Substitutions in a minibinder against a Streptomyces phosphopantetheine-binding protein

The binder covers a mostly helical patch on a phosphopantetheine-binding protein from an unclassified Streptomyces. One helix of the patch presents serine, valine, histidine and arginine side chains, and a neighbouring stretch adds proline, leucine, threonine and phenylalanine. All structures and changes in affinity described here are computer predictions, with nothing measured in the lab.

Target (possibly one domain of the protein): MVSSGNTVGGPTTEEMLRIIWQDVLEVPRVEYSDNFFDLGGHSVLLHTVREEMRTRMGADVPLTDLFTYPTIDAVAAHLRDQRGVSDGPVR

Starting binder, 89 residues: MKELLRRLEELKKEFEEFTFEYGYLFEGVPKKMLKHLYEDLTNFIEKVKNETFDEEEKKKAEITYEGLKDFFEELKEMAKKYKKELEAQ

Modelled complex:
């Protein structure tokens, strides 16, 4: 128990998504259960979210997935399900 | 902006034809995607018709067009999958 892992805590998937949504929607606070469209989002902004996810998270998802999973919690769960492998890469 | 408006009008017409031909394949949340894309296309076309855009706004408008087009391409792929699933029953 004396060894510490090199997997130092970077932001969680949810924390990264919150940063992206707050930046794209230009709002100061997004809760993980907030619906993107209730916060003023629309399909044009989903394109921007997708590009930010690609560049900042290395995640590549269809726009239709972002529409289908309109909360941070839902997107994060979907991304984990897509990875499907026993040990995902560290981000 | 005349060329962007022409492309947007063509994209909207193509989307209307797509919805007429394949809309029956869409239910629930996917069906709401059809509604949202139509509304976003319509609203953006009206914005392009009625506003003056500076150079930065023109670049953003091109990006907006590409996003709307990408969304439509994904819906076309969904329709192909739904049709295959229906035919496989």
């Amino acid at each position: 128990m004396v060894s510490s892992g090199n997997t130092v805590g970077g932001p969680t998937t949810e924390e990264m998504l919150r940063i992206i949504w707050q930046d794209v929607l230009e709002v100061p606070r997004v809760e993980y259960s907030d619906n993107f469209f209730d916060l003023g989002g629309h399909s044009v902004l989903l394109h921007t979210v997708r590009e930010e996810m690609r560049t900042r998270m290395g995640a590549d998802v269809p726009l239709t997935d972002l529409f289908t999973y309109p909360t941070i919690d839902a997107v994060a769960a979907h991304l984990r399900d897509q990875r499907g492998v026993s040990d995902g890469p560290v981000r | 902006m005349k060329e962007l408006l022409r492309r947007l009008e063509e994209l909207k017409k193509e989307f209307e034809e797509f919805t007429f031909e394949y809309g029956y394949l869409f239910e629930g949340v996917p069906k709401k995607m059809l509604k949202h894309l139509y509304e976003d296309l319509t609203n953006f076309i009206e914005k392009v018709k009625n506003e003056t855009f500076d150079e930065e706004e023109k670049k953003k408008a091109e990006i907006t067009y590409e996003g709307l087009k990408d969304f439509f391409e994904e819906l076309k792929e969904m329709a192909k999958k739904y049709k295959k699933e229906l035919e496989a029953q």

The binder docks through its second and third helices. On helix 2, Val29, Lys32, Met33 and His36 gather around target Phe67, and Asp40 hydrogen-bonds to target Ser43. On helix 3, Thr64 and Leu68 meet target Val44, Phe71 lies across the middle of the patch, Glu74 pairs with target Arg50, and Met78 rests on target Thr64. Substitutions always refer to the binder, and each trial is compared with the parent, meaning the best design so far.

Trial 1. With Asp40Leu/Leu68Val/Asp70Phe/Glu74Asp, predicted affinity falls sharply, and the variant cannot be placed reliably on the target. In the parent, Glu74 forms a salt bridge with target Arg50 and hydrogen-bonds to the backbone of target Leu63 and Thr64, and to the Thr64 side chain. The shorter aspartate may not span these partners, and leucine cannot reproduce Asp40's hydrogen bonds to target Ser43. With four changes, the blame cannot be assigned to one.

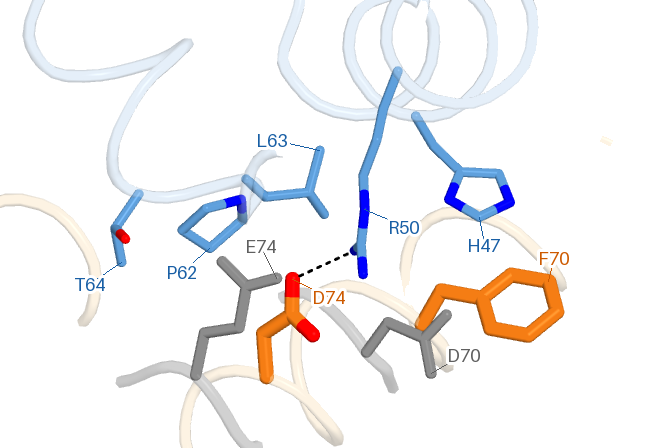
Glu74Asp and Asp70Phe near target His47, Arg50, Pro62, Leu63 and Thr64, with old side chains gray, new ones orange and target residues blue. The close-ups each come from a single predicted structure, whose polar contacts are dashed; the text follows the consensus of the predictions, so the two can differ.

Trial 2. Lys12Arg/Leu41Met raises predicted affinity and becomes the parent. Neither position, on helices 1 and 2 respectively, makes steady contact with the target before or after. Elsewhere, binder Asp70 gains a salt bridge with target Arg50. The benefit is presumably indirect, perhaps a small adjustment in how the helices sit.

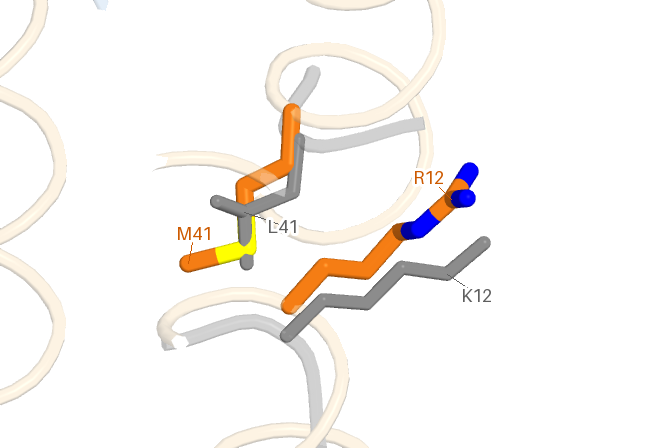
Lys12Arg and Leu41Met, with no target residue close enough to be drawn.

Trial 3. Leu68Ala/Asp70Tyr/Phe71Leu/Met78Leu brings a large fall in predicted affinity. Leu71 keeps target Ser43 and Phe67 but loses the packing that phenylalanine had with target Leu63 and Thr64. Ala68 only grazes target Val44, and Leu78 only grazes target Thr64. Tyr70 trades the salt bridge for contact with target His47, and Glu74 loses part of its network. The new contacts apparently cannot make up for a thinner hydrophobic core.

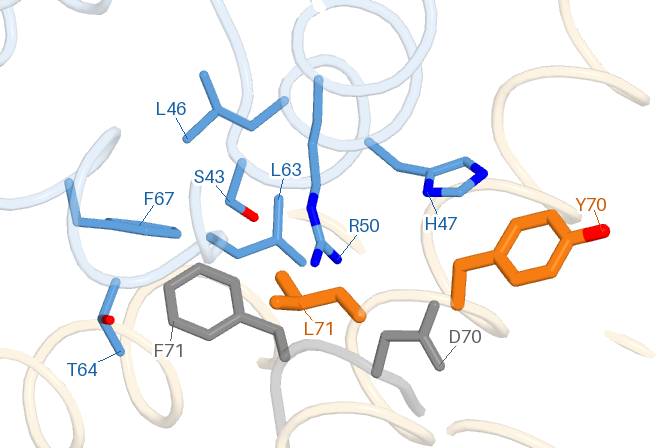
Phe71Leu and Asp70Tyr with target Ser43, Leu46, His47, Arg50, Leu63, Thr64 and Phe67.

Trial 4. Predicted affinity falls steeply for Lys32Asn/Ile63Leu/Phe71Lys/Leu75Phe, and no dependable docking emerges. Phe71Lys is the likeliest cause, since it puts a charge where an aromatic ring covered target Leu63 and Phe67. The other substitutions, including the shortening of residue 32 beside target Phe67, may contribute.

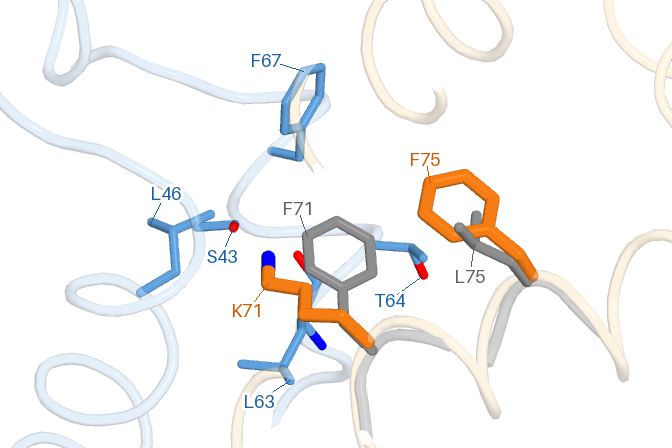
Phe71Lys and Leu75Phe, overlaid on the parent's pose, with target Ser43, Leu46, Leu63, Thr64 and Phe67.

Trial 5. Leu37Met/Thr64Glu/Glu74Arg/Leu75Met also lowers predicted affinity greatly, leaving the binder's position uncertain. Arginine at 74 would face target Arg50 with a like charge and could not accept the backbone hydrogen bonds. Glutamate at 64 would bring a charge against nonpolar target Val44. Either could be enough.

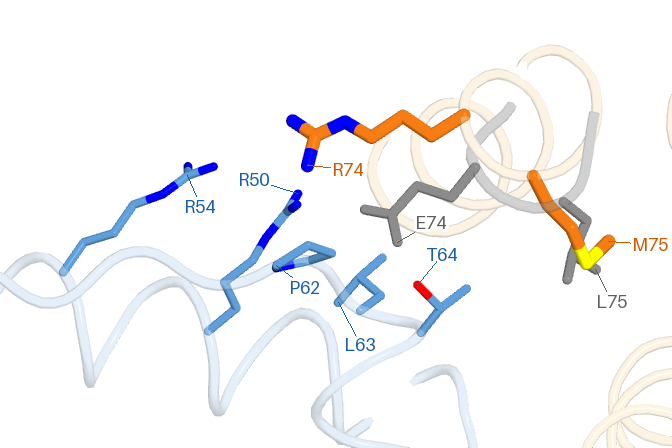
Glu74Arg and Leu75Met, superposed on the parent's pose, beside target Arg50, Arg54, Pro62, Leu63 and Thr64.

Trial 6. For Met33Val/Leu37Tyr/Ile63Leu/Glu74Phe, the fall in predicted affinity is large, and the complex is poorly defined. Phenylalanine offers neither the charge nor the hydrogen-bond acceptors of Glu74. Valine is also shorter than Met33, which reached both target Thr64 and Phe67, so both interface helices probably lose purchase.

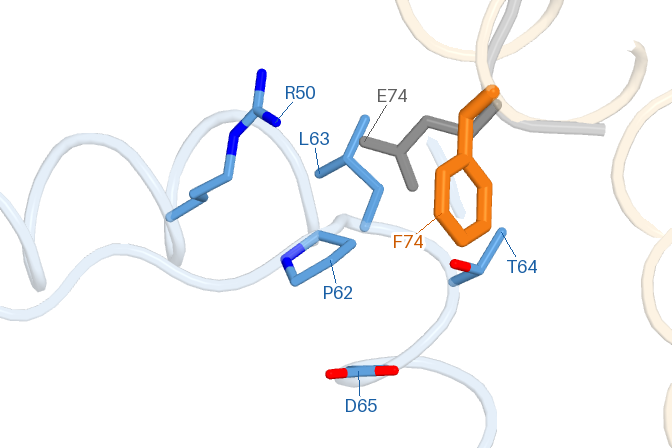
Glu74Phe, laid over the parent's pose, with target Arg50, Pro62, Leu63, Thr64 and Asp65.

Trial 7. Met33Thr/Ile63Leu makes predicted affinity fall a long way, with no trustworthy binding arrangement. Ile63 only brushes target His47 in the parent, whereas Met33 lies against target Thr64 and Phe67. Replacing that long nonpolar chain with a short polar one is the more plausible culprit, although Ile63Leu is not tested alone.

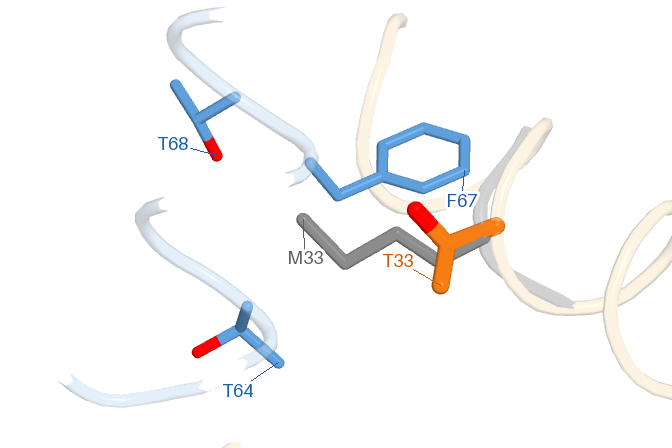
Met33Thr, overlaid on the parent's pose, near target Thr64, Phe67 and Thr68.

Trial 8. Lys32Ser/Ile63Thr leaves predicted affinity about the same, and the parent is kept. Serine gives up most of the lysine's contact with target Phe67, while Thr63 skims target His47 much as isoleucine did. This suggests that the lysine's packing is dispensable.

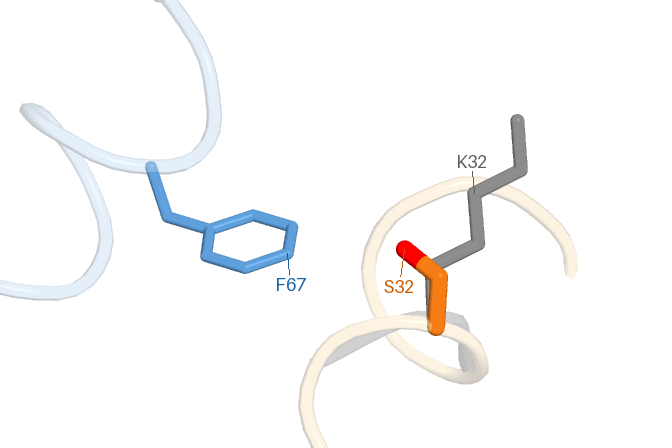
Lys32Ser beside target Phe67.

Trial 9. With Leu37Lys/Glu74Asp, predicted affinity falls heavily and the docking becomes unreliable. Aspartate keeps the charge but is a methylene shorter, which suggests that reach matters in bridging target Arg50 and the backbone of target Leu63 and Thr64. However, lysine in place of Leu37, which lightly touches target Ser43, could also disturb the binder's own packing.

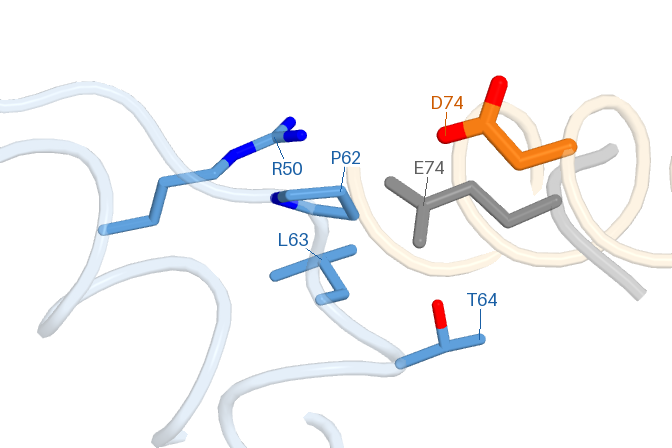
Glu74Asp, superposed on the parent's pose, with target Arg50, Pro62, Leu63 and Thr64.

Trial 10. Predicted affinity rises with Lys32Met/Thr64Ala, and both are carried forward. The partners are unchanged: residue 32 lies against target Phe67 and residue 64 against target Val44. Each substitution removes a polar group beside a hydrophobic side chain, which may make these contacts cheaper to bury. Their separate shares are unknown.

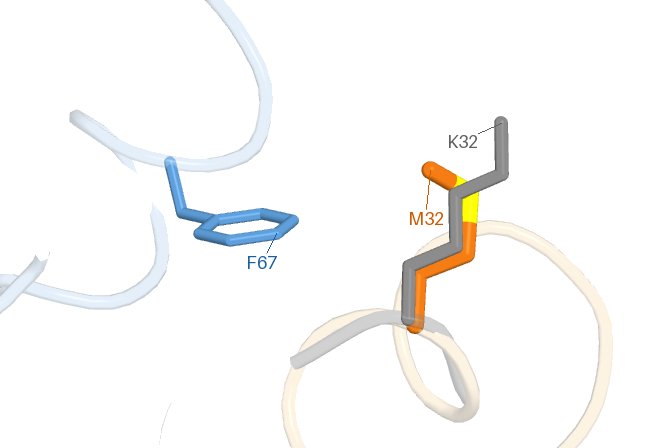
Lys32Met next to target Phe67.

Trial 11. Leu68Ala/Phe71Arg produces a steep fall in predicted affinity and no convincing placement. Alanine cuts back the side chain covering target Val44, and arginine puts a charge where Phe71 spanned target Ser43, Leu63, Thr64 and Phe67. As in trials 3 and 4, the centre of the interface seems to need nonpolar bulk.

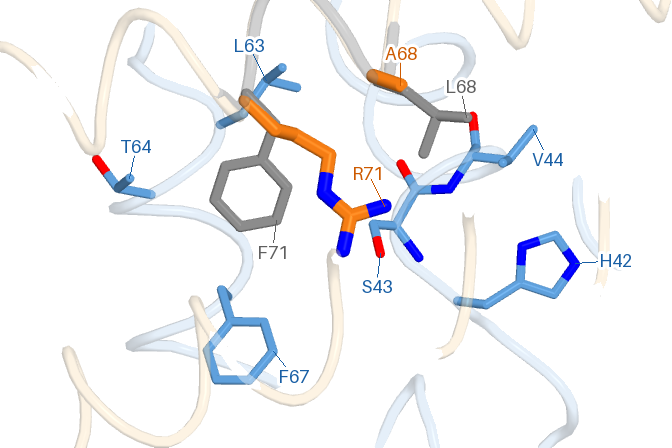
Phe71Arg and Leu68Ala, laid over the parent's pose, with target His42, Ser43, Val44, Leu63, Thr64 and Phe67.

Trial 12. Val29Tyr/Met33Phe/Glu51Gly/Ala64Thr sends predicted affinity far down, and the fit to the target is uncertain. Val29 and Met33 already sit against target Phe67, so two rigid rings may overcrowd that site. Gly51 changes a loop away from the interface, and Thr64 undoes part of trial 10, which clouds the reading.

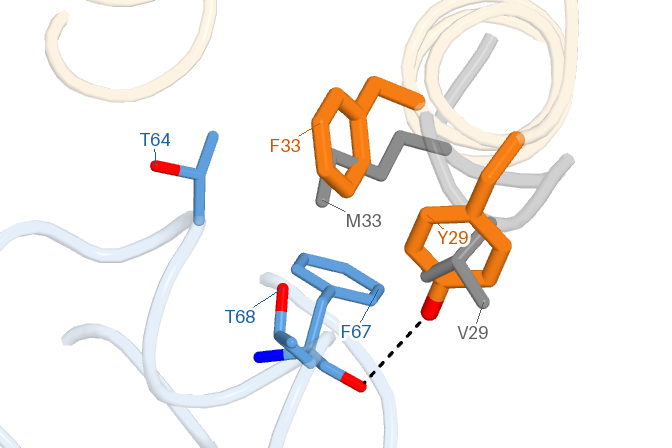
Met33Phe and Val29Tyr around target Thr64, Phe67 and Thr68.

Trial 13. Phe20Tyr/Glu27Lys/Phe44Tyr/Asp70Ala gives a rise in predicted affinity, and this variant is the new parent. The first three positions have no steady contact with the target. Ala70 gives up the salt bridge with target Arg50 and just touches target His47 and Leu63, while Asp40 gains packing against target Ser43. The bridge from position 70 is evidently optional, but the contacts do not reveal which substitution brings the gain.

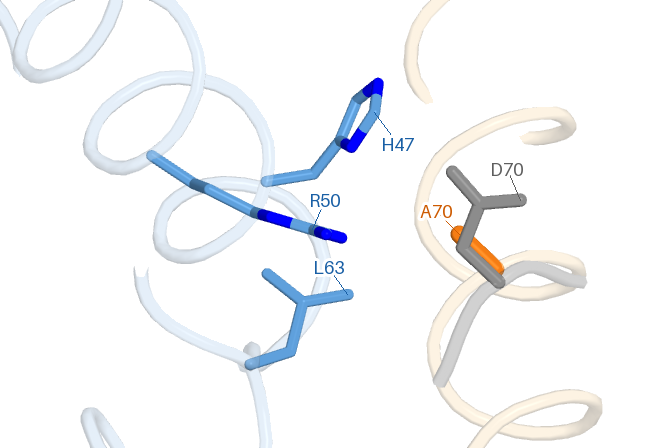
Asp70Ala with target His47, Arg50 and Leu63.

Trial 14. Predicted affinity falls sharply with Ala64Lys/Leu68Ala. Lys64 still lies against target Val44, but Ala68 hardly reaches it, and Asp40 loses its packing on target Ser43. New contacts, from binder Lys60 to target Glu26 and from Asp40 to target His42, do not compensate. Target Val44 probably needs a more hydrophobic cover than this pair provides.

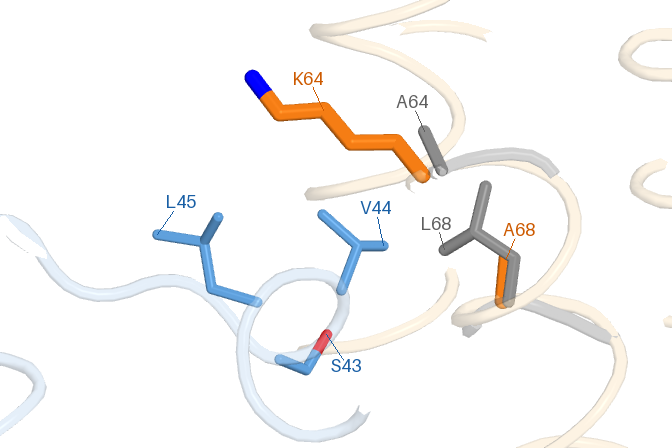
Ala64Lys and Leu68Ala near target Ser43, Val44 and Leu45.

Trial 15. Ile63Arg/Leu68Val makes predicted affinity fall. Arg63 packs against target Thr48, which isoleucine only grazed, and the salt bridge from Lys60 to target Glu26 appears again. But Val68 largely loses target Val44, and Asp40 again loses its packing on target Ser43. Gains at the rim seem to be worth less than the leucine's reach.

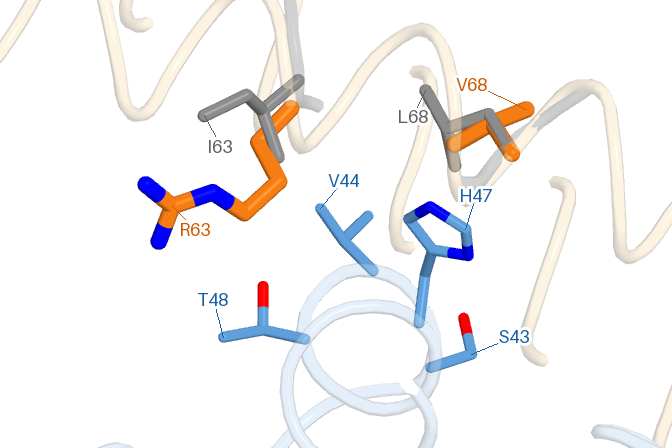
Ile63Arg and Leu68Val with target Ser43, Val44, His47 and Thr48.

Trial 16. Under Ile63Thr/Ala70Met, predicted affinity falls. Met70 packs against target His47, while Thr63 keeps a faint contact with that histidine and loses the one with target Thr48. Ile63Thr was tolerated in trial 8, in a different background, so suspicion leans toward bulk at 70. As with tyrosine there, added contact with target His47 brings no net benefit.

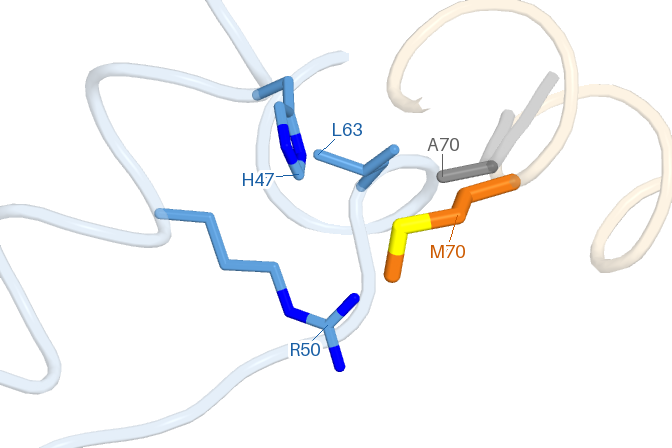
Ala70Met beside target His47, Arg50 and Leu63.

Trial 17. Leu37Val/Gly67Ser/Leu68Phe/Glu74Ala causes a large fall in predicted affinity, with no well-defined complex. Alanine cannot make Glu74's salt bridge or hydrogen bonds, which may alone explain it. Ser67 also adds a side chain close to target His47 and Leu63, and Phe68 may be too large beside target Val44.

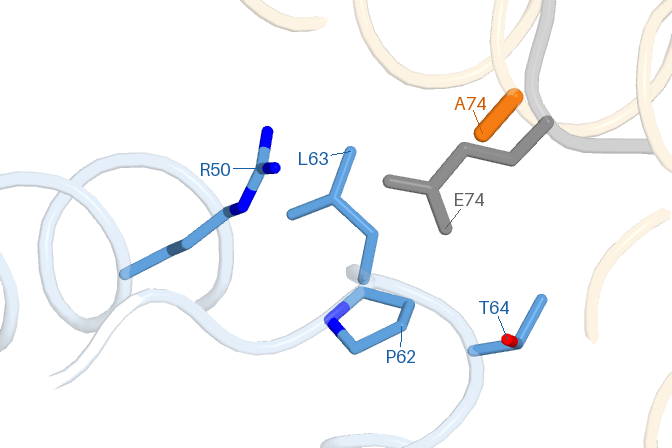
Glu74Ala with target Arg50, Pro62, Leu63 and Thr64.

Trial 18. For Val29Phe/His36Tyr/Ala64Ile/Gly67Met, predicted affinity falls steeply and the binder finds no reliable seat. Every substitution adds bulk: 29 and 36 against target Phe67, 64 against target Val44, and 67 near target His47 and Leu63. Crowding is a reasonable guess, though it cannot be traced to one site.

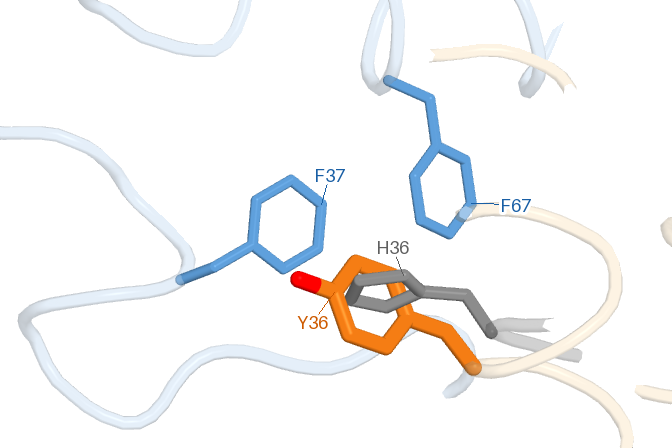
His36Tyr near target Phe37 and Phe67.

The best design is the one from trial 13, carrying Lys12Arg/Phe20Tyr/Glu27Lys/Lys32Met/Leu41Met/Phe44Tyr/Thr64Ala/Asp70Ala. Its predicted affinity is far above that of the start, and its interface is modelled with confidence.

Final sequence: MKELLRRLEELRKEFEEFTYEYGYLFKGVPKMMLKHLYEDMTNYIEKVKNETFDEEEKKKAEIAYEGLKAFFEELKEMAKKYKKELEAQ

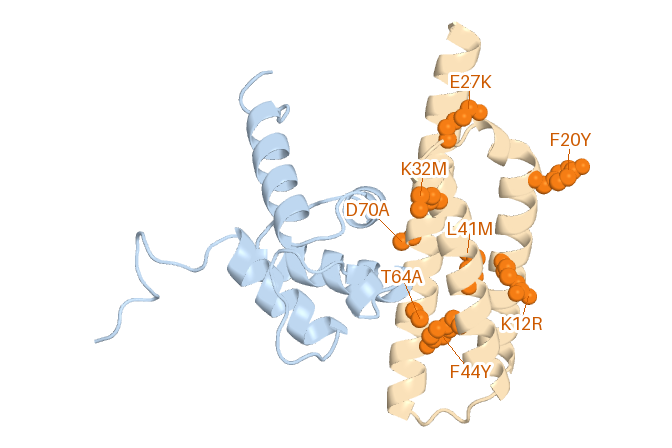
The final complex, with the target pale blue, the binder pale orange and side chains that differ from the start as orange spheres.

The predictions favor a hydrophobic core flanked by two acidic anchors, though every trial combines substitutions, so each preference is an inference. In the core, Phe71 supplies an aromatic ring across target Ser43, Leu63, Thr64 and Phe67, and Met78 adds cover for target Thr64. Target Phe67 is best served by Val29, Met32, Met33 and His36, with long, flexible, nonpolar chains at 32 and 33. Target Val44 suits leucine at 68 beside a small alanine at 64. For the anchors, Glu74 has the charge and length to join target Arg50 to the backbone of target Leu63 and Thr64, and Asp40 hydrogen-bonds to target Ser43.

The same predictions argue against replacing Glu74, even with aspartate, putting a charge at 64 or 71, shortening 33 or 68, adding larger rings around target Phe67, and building up bulk at 67 or 70. Extra contacts at the rim are no substitute for that core.